# Tuning a helical minibinder, mutant by mutant

The target was a metagenomic protein containing an aldehyde ferredoxin oxidoreductase C-terminal domain, and the binder was a 68-residue design with three helices.

Target sequence, possibly one domain of the protein: MGYINIEQLIEAAPDVISRGTLGDIKTSFGLAKHWAENCVLGKMVDSLLFVGQGIDDVVDEMAYAFKKGKIESEDYDAYISKLEEFQWGTVPRMVKDILPERCSCKLRKEE

Starting binder sequence: SEVAKLFDEIYEKFPEARDEITALIILYYQMIAMARRNKKNAKELAKKVDELFVEILKKLLKKLEEQQ

The two are predicted to dock like this:
Amino acid sequence: MGYINIEQLIEAAPDVISRGTLGDIKTSFGLAKHWAENCVLGKMVDSLLFVGQGIDDVVDEMAYAFKKGKIESEDYDAYISKLEEFQWGTVPRMVKDILPERCSCKLRKEE
Amino acid sequence: SEVAKLFDEIYEKFPEARDEITALIILYYQMIAMARRNKKNAKELAKKVDELFVEILKKLLKKLEEQQ
């Protein structure tokens, strides 16, 4: 099932990326998960957009570090690839896995 | 936001549309992420994505209400 998880994404991050920016992604992803589990879709959607913003901020930090010669192209490409996997794989998978299950539990109770 | 409110309303009122709403949330997230990649036009593109999803969700809501 193999998408990178948030802990792996943070642990793999090059030293040039600030801890605050990584923390913002972790916090927003956790909030999106929390709101999905509680069926509060508006807050889940808002939190998902903050995850996306945090990823863009990391990409900007990576680009700056690369321009300054503080990270090699191989390490830059490898981490960008992990960010893409998280953004397009992990985040949608979390939503898809949680929302149908929560809805099913709610419907079963009412029957 | 109006998009978020529409997602909530349809999800709450119409359990039969949950899979569709889940797919639309994922698509919305992806389209906003893609809009942000175009740094120069990010705000304009995000606004157009919001307008598109408001239109889609309002039409879906109306269709679901007519099926009751």

The site was mostly helical. Binder helix 1 lay against target L41, G42, V45, L99 and C103. Helix 2 crossed a largely hydrophobic surface that included target L48, L49, W88, V91, P92 and V95. Its positively charged end and the following loop met the target's acidic D56, D60 and E84.

All structures and binding outcomes here were computed rather than measured. Each mutant was built from, and compared with, the best design so far, called the template. Mutations always refer to the binder.

## 1. A33N

A33, on helix 2, rested its methyl group against target W88. Here is what A33N did in the prediction: it lowered affinity sharply.

The asparagine lay against target Q87 instead, and the binder's pose shifted. In this sequence, a larger, polar side chain may not have fitted beside the tryptophan without displacing the helix. The starting design remained the template.

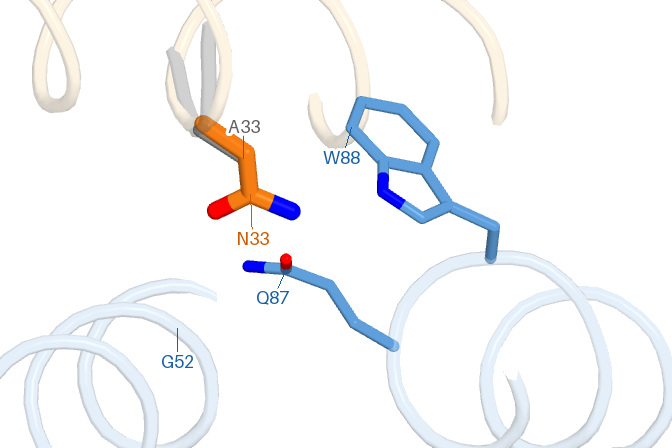
A33N near target G52, Q87 and W88, with the old side chain in gray, the new one in orange and target residues in blue. In every panel, a dashed line is a polar contact in that particular model; the description keeps to bonds found in a majority of the models.

## 2. Y11F

Y11, on helix 1, touched target L41 and C103 and hydrogen-bonded to the backbone of L99. Once edited by Y11F, the binder was predicted to bind more strongly.

Phenylalanine gave up the hydrogen bond and nestled among target C39, L41, L99 and C103, while binder R36 lost touch with target Q53. This mostly nonpolar pocket probably suited a plain ring better, since burying a hydroxyl can cost more than its hydrogen bond repays. Y11F was carried forward.

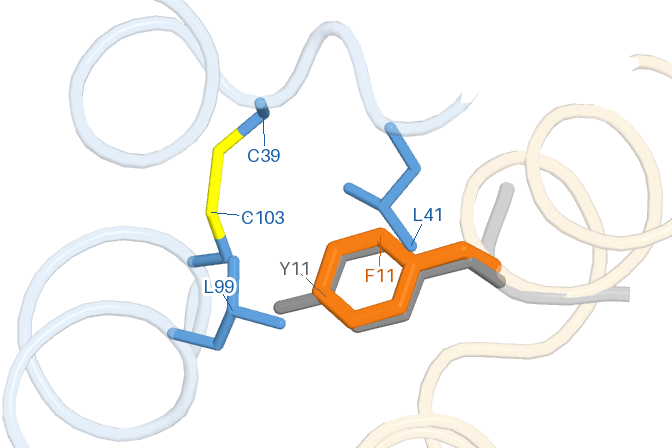
Y11F among target C39, L41, L99 and C103.

## 3. P15D, E16W, Y28W and K39E

In the template, P15 and E16 had no consistent partners, Y28 leaned on target V45 and L49, and K39 formed a salt bridge with target D60. When the mutant combining P15D, E16W, Y28W and K39E was set against it, predicted binding was far inferior.

Binder D15 and W16 stayed unengaged, W28 kept the tyrosine's partners, and E39 lost the salt bridge. Contacts also rearranged elsewhere: binder S1 gained a hydrogen bond to target D46, but D8 and Y29 lost theirs to the target backbone at L41 and Q87. Placing a negative charge near an acidic patch was a plausible cause, though no mutation was isolated. None was kept.

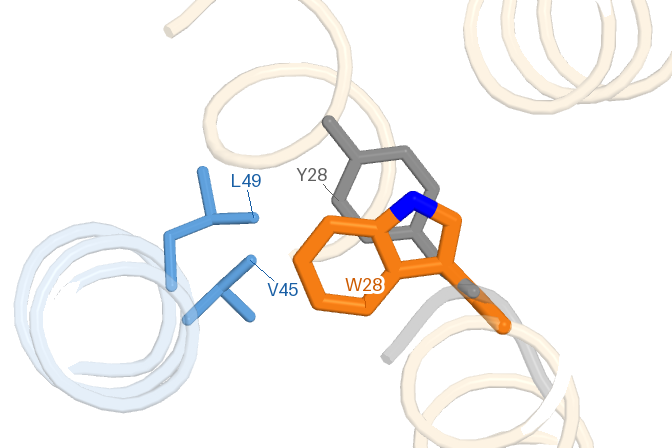
Y28W beside target V45 and L49.

## 4. E12Q

E12, on helix 1, made no lasting contact with the target. With E12Q, the modelled binder held the target about as firmly.

The glutamine grazed target C39 and L107, and binder D8 lost its hydrogen bond to the backbone of target L41. Removing a charge at the rim of the site apparently mattered little. The template was unchanged.

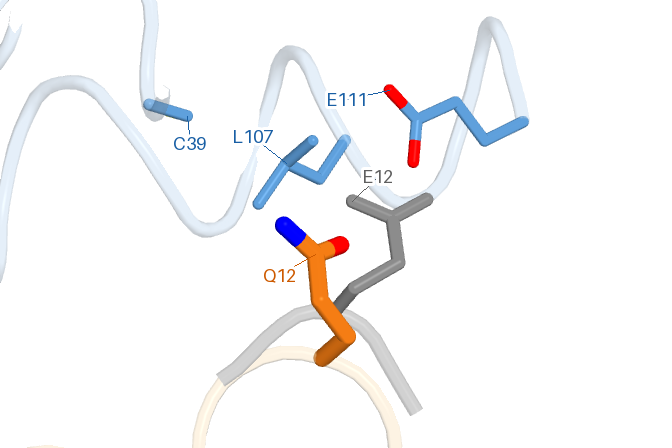
E12Q with target C39, L107 and E111.

## 5. Y29H

Y29, on helix 2, sat among target L48, Q87, V91 and P92 and hydrogen-bonded to the backbone of Q87. Y29H cut predicted affinity steeply.

The mutant could not be placed reliably on the target, so its contacts were unknown. Histidine is shorter and more polar than tyrosine, and probably could neither fill the hydrophobic pocket nor reach the same backbone partner. Y29 was retained.

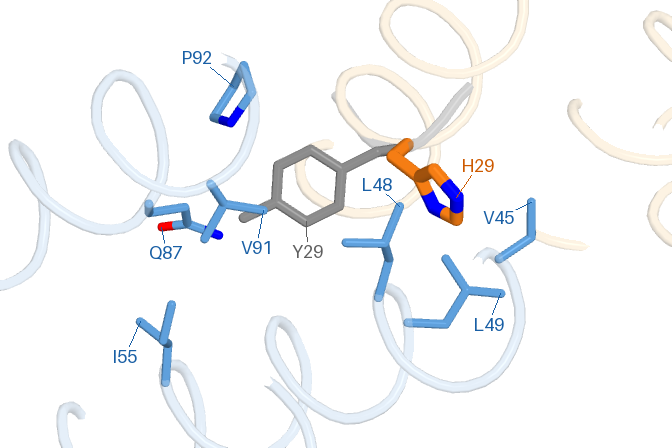
Y29H laid onto the template's pose, with target V45, L48, L49, I55, Q87, V91 and P92.

## 6. E12Q, I32M, A33N and A46I

Binder I32 touched target L49 and A33 touched target W88, whereas E12 and the helix 3 residue A46 had no regular partners. After E12Q, I32M, A33N and A46I, the binder was expected to bind more strongly.

M32 stayed on target L49, N33 contacted both target Q87 and W88, and binder R36 regained target Q53. Q12 and I46 did not engage the target consistently.

A33N alone had been very unfavorable in the starting design, so its effect seemed to depend on context. The flexible methionine next door, or the F11 acquired since, may have let asparagine fit without giving up target W88. No single mutation could be credited, and all four entered the template.

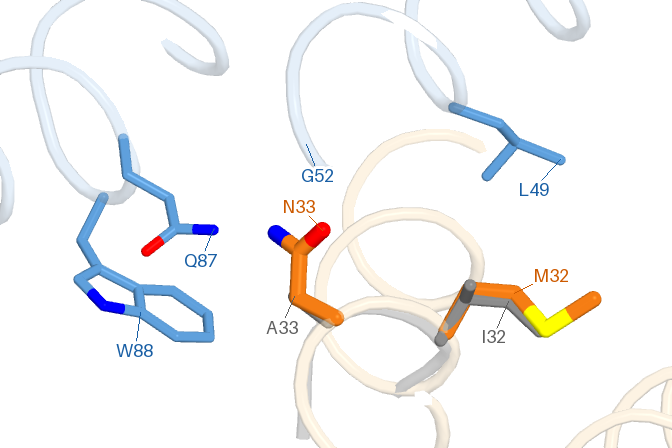
A33N and I32M with target L49, G52, Q87 and W88.

## 7. L27E

L27 belonged to helix 2 but had no stable partner on the target. The L27E mutant was compared with the template, and its computed binding was nearly indistinguishable.

Glutamate found no partner either. Even on the main binding helix, a new charge seemed tolerable when it lay outside the contact face. The mutation was not adopted.

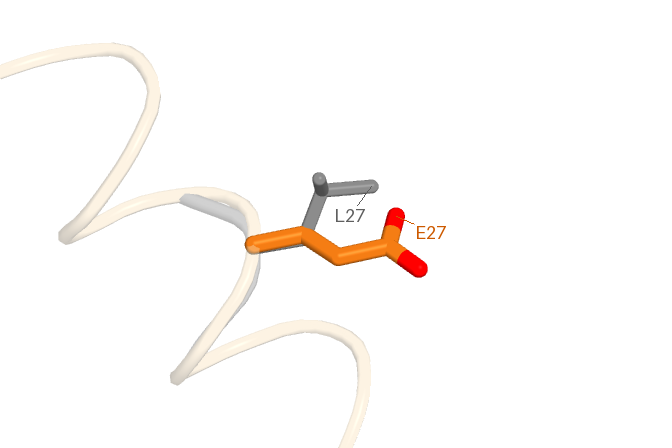
L27E, with no target residue close enough to draw.

## 8. D50N

D50 lay on helix 3, clear of the interface. With D50N, the binder was predicted to hold the target about as firmly as before.

Asparagine preserved the approximate shape, removed the charge and likewise stayed clear, which probably explained the flat result. The template kept D50.

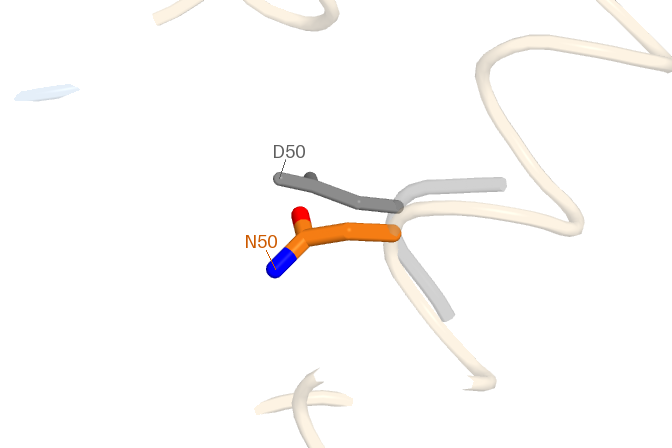
D50N, with no target residue near enough to show.

## 9. A4G

A4, near the start of helix 1, sat against target G42. In the model, A4G raised affinity.

Glycine only brushed target G42, but binder F7 gained a contact with target L41. Glycine usually costs a helix some stability, yet removing the methyl group here may have let helix 1 settle so that the phenylalanine reached more hydrophobic surface. A4G joined the template.

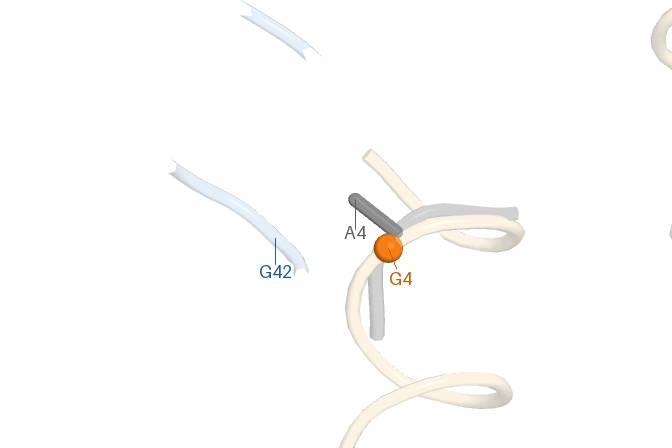
A4G opposite target G42.

## 10. K63R

K63, late in helix 3, had no persistent contact with the target. Edited by K63R, the binder was expected to bind about as strongly.

Arginine kept the positive charge and was equally unengaged, so its extra hydrogen-bonding capacity presumably went unused at the interface. The template stayed the same.

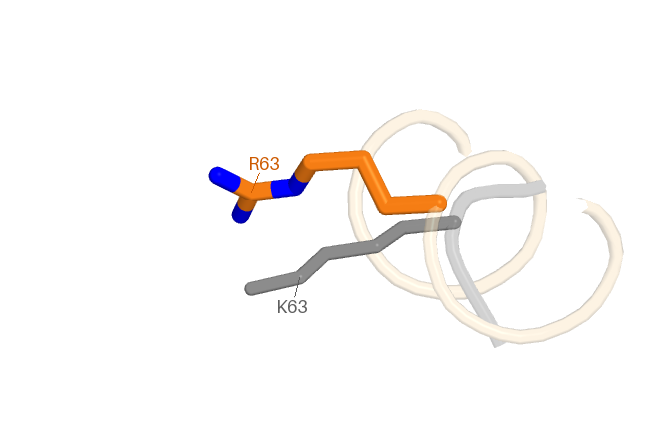
K63R, with no target residue within drawing range.

## 11. I26L, N33L, R36H and K39V

Binder I26 touched target P92, V95 and K96, and N33 touched target Q87 and W88. R36 lay along target G52 and Q53, hydrogen-bonded to the G52 backbone and formed a salt bridge with D56, while K39 paired with target D60. Set against the template, the mutant carrying I26L, N33L, R36H and K39V showed inferior predicted binding.

L26 kept the same neighbors and L33 added target G52, but H36 only skimmed target Q53 and D56, and V39 had no dependable partner. Binder Y29 traded its packing against target Q87 and P92 for W88, and T22 lost target V95. Losing the salt bridges was a likely contributor, although the disturbance around Y29 could also have mattered. The whole set was discarded.

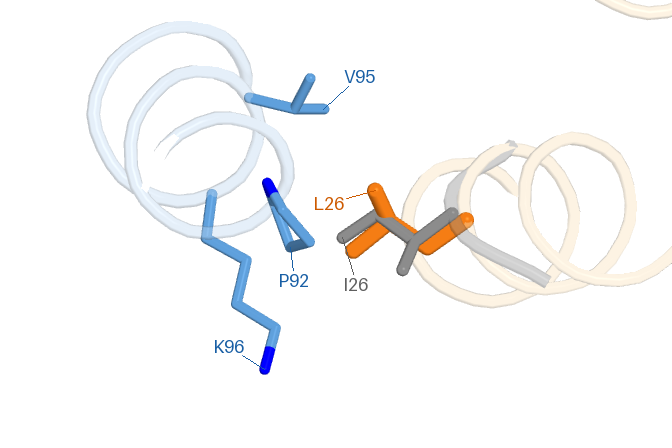
I26L against target P92, V95 and K96.

## 12. K48A

K48, on helix 3, did not engage the target. With K48A, the binder's computed hold was about as firm.

Alanine made no contact either. Unlike K39, this lysine had no salt bridge across the interface to lose, which may be why it was dispensable. K48A was not carried forward.

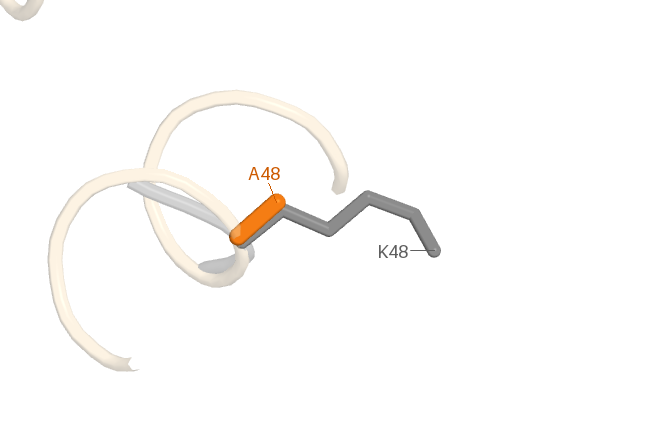
K48A, with no target residue close enough to appear.

## 13. E44K

E44 was another helix 3 residue without a target partner. E44K left predicted affinity essentially unchanged.

The lysine formed no stable contact. Although the site included an acidic patch, extra positive charge seemed to offer little unless it was positioned to reach that patch. The template kept E44.

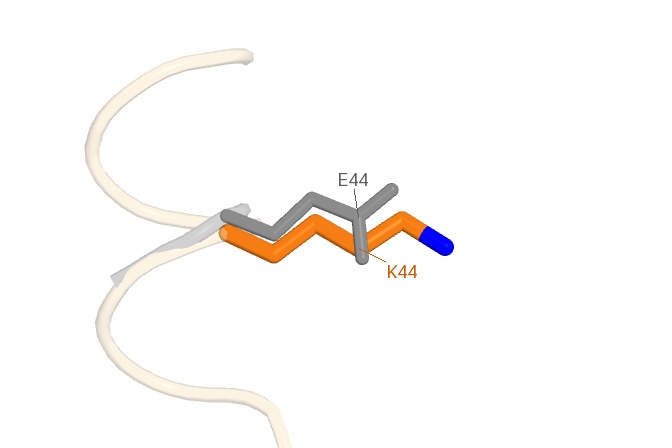
E44K, with no target residue near enough to include.

## 14. I25V

I25, on helix 2, rested on target L41, M44 and V45. Shortened by I25V, it gave a binder predicted to bind about as strongly.

Valine kept target M44 and V45 but lost L41, while binder R18 picked up target L107. A smaller branched hydrophobic residue apparently sufficed, perhaps because helix 1 already covered target L41. I25 stayed in the template.

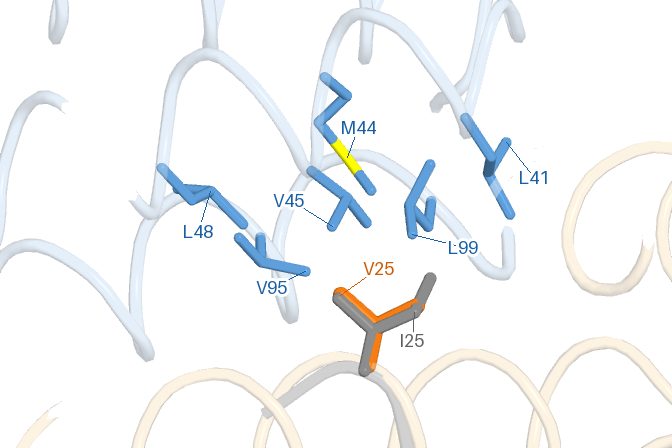
I25V with target L41, M44, V45, L48, V95 and L99.

## 15. R37S

R37, at the end of helix 2, formed salt bridges with target D56 and E84 and a hydrogen bond with Q87. The R37S mutant was weighed against the template, and its modelled binding was far inferior.

Serine made only glancing contact with target D56, and added packing between binder R36 and that aspartate did not compensate. Arginine's reach and charge probably let it link acidic residues that a short, neutral side chain could not. R37 was retained.

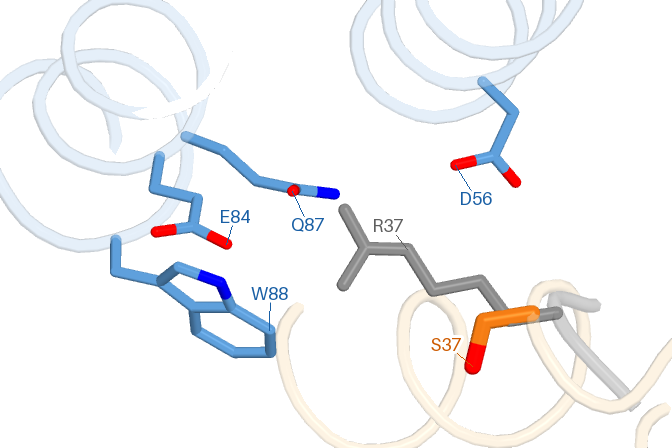
R37S with target D56, E84, Q87 and W88.

## 16. G4Y, D8H, Q12W and R18A

Binder G4 lightly touched target G42, and D8 lay against target L41 while hydrogen-bonding to the backbone of L41 and G42. Q12 by now hydrogen-bonded to the backbone of target C39, and R18 rested on target C103. With G4Y, D8H, Q12W and R18A, the binder was predicted to hold the target far less firmly.

No trustworthy pose emerged, so contacts could not explain the result. Bulky rings may have crowded helix 1 where it approached the target backbone, but the individual effects could not be separated. None of these mutations was kept.

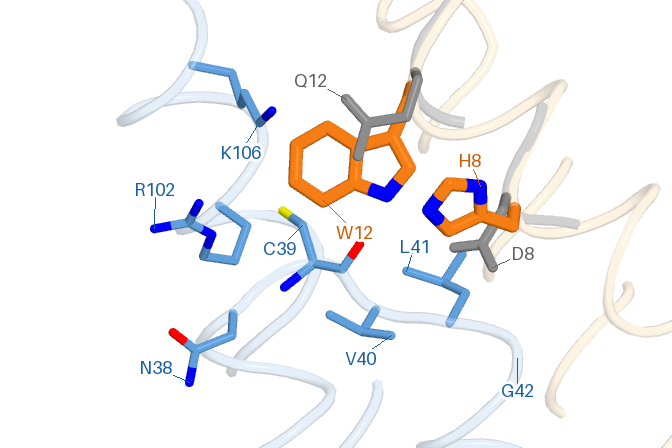
D8H and Q12W laid onto the template's pose, with target N38, C39, V40, L41, G42, R102 and K106.

## The final design

The best design carried A4G, Y11F, E12Q, I32M, A33N and A46I. Its interface was modelled with confidence, and its predicted binding was far better than that of the starting design.

Final binder sequence: SEVGKLFDEIFQKFPEARDEITALIILYYQMMNMARRNKKNAKELIKKVDELFVEILKKLLKKLEEQQ

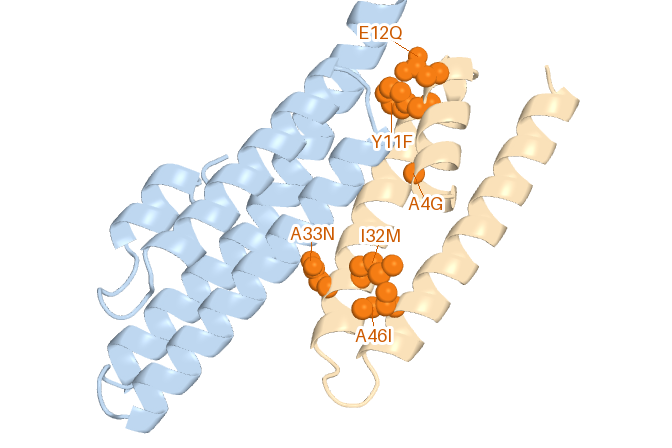
The final complex, with the target in pale blue, the binder in pale orange and side chains that differ from the start as orange spheres.

## What this target wants from a binder

On helix 1, the predictions favored glycine over alanine at position 4 and phenylalanine over tyrosine at 11. Binder F7 covered target L41 and V45, while D8 and Q12 hydrogen-bonded to the target backbone.

On helix 2, they favored tyrosine over histidine at 29, in the pocket formed by target L48, Q87, V91 and P92. Hydrophobic or aromatic residues at binder positions 25, 26, 28 and 32 surrounded it, with valine tolerated at 25. Asparagine at 33 was favored only in combination with other mutations.

Facing target D56, D60 and E84, they favored long, positive side chains. The evidence was clearest for binder R37, since R36 and K39 were changed only within groups.

The predictions argued against shrinking Y29 or R37 and, less directly, against removing the neighboring positive charges or loading helix 1 with bulky rings. Single mutations away from the interface, at binder positions 27, 44, 48, 50 and 63, made little difference to predicted binding.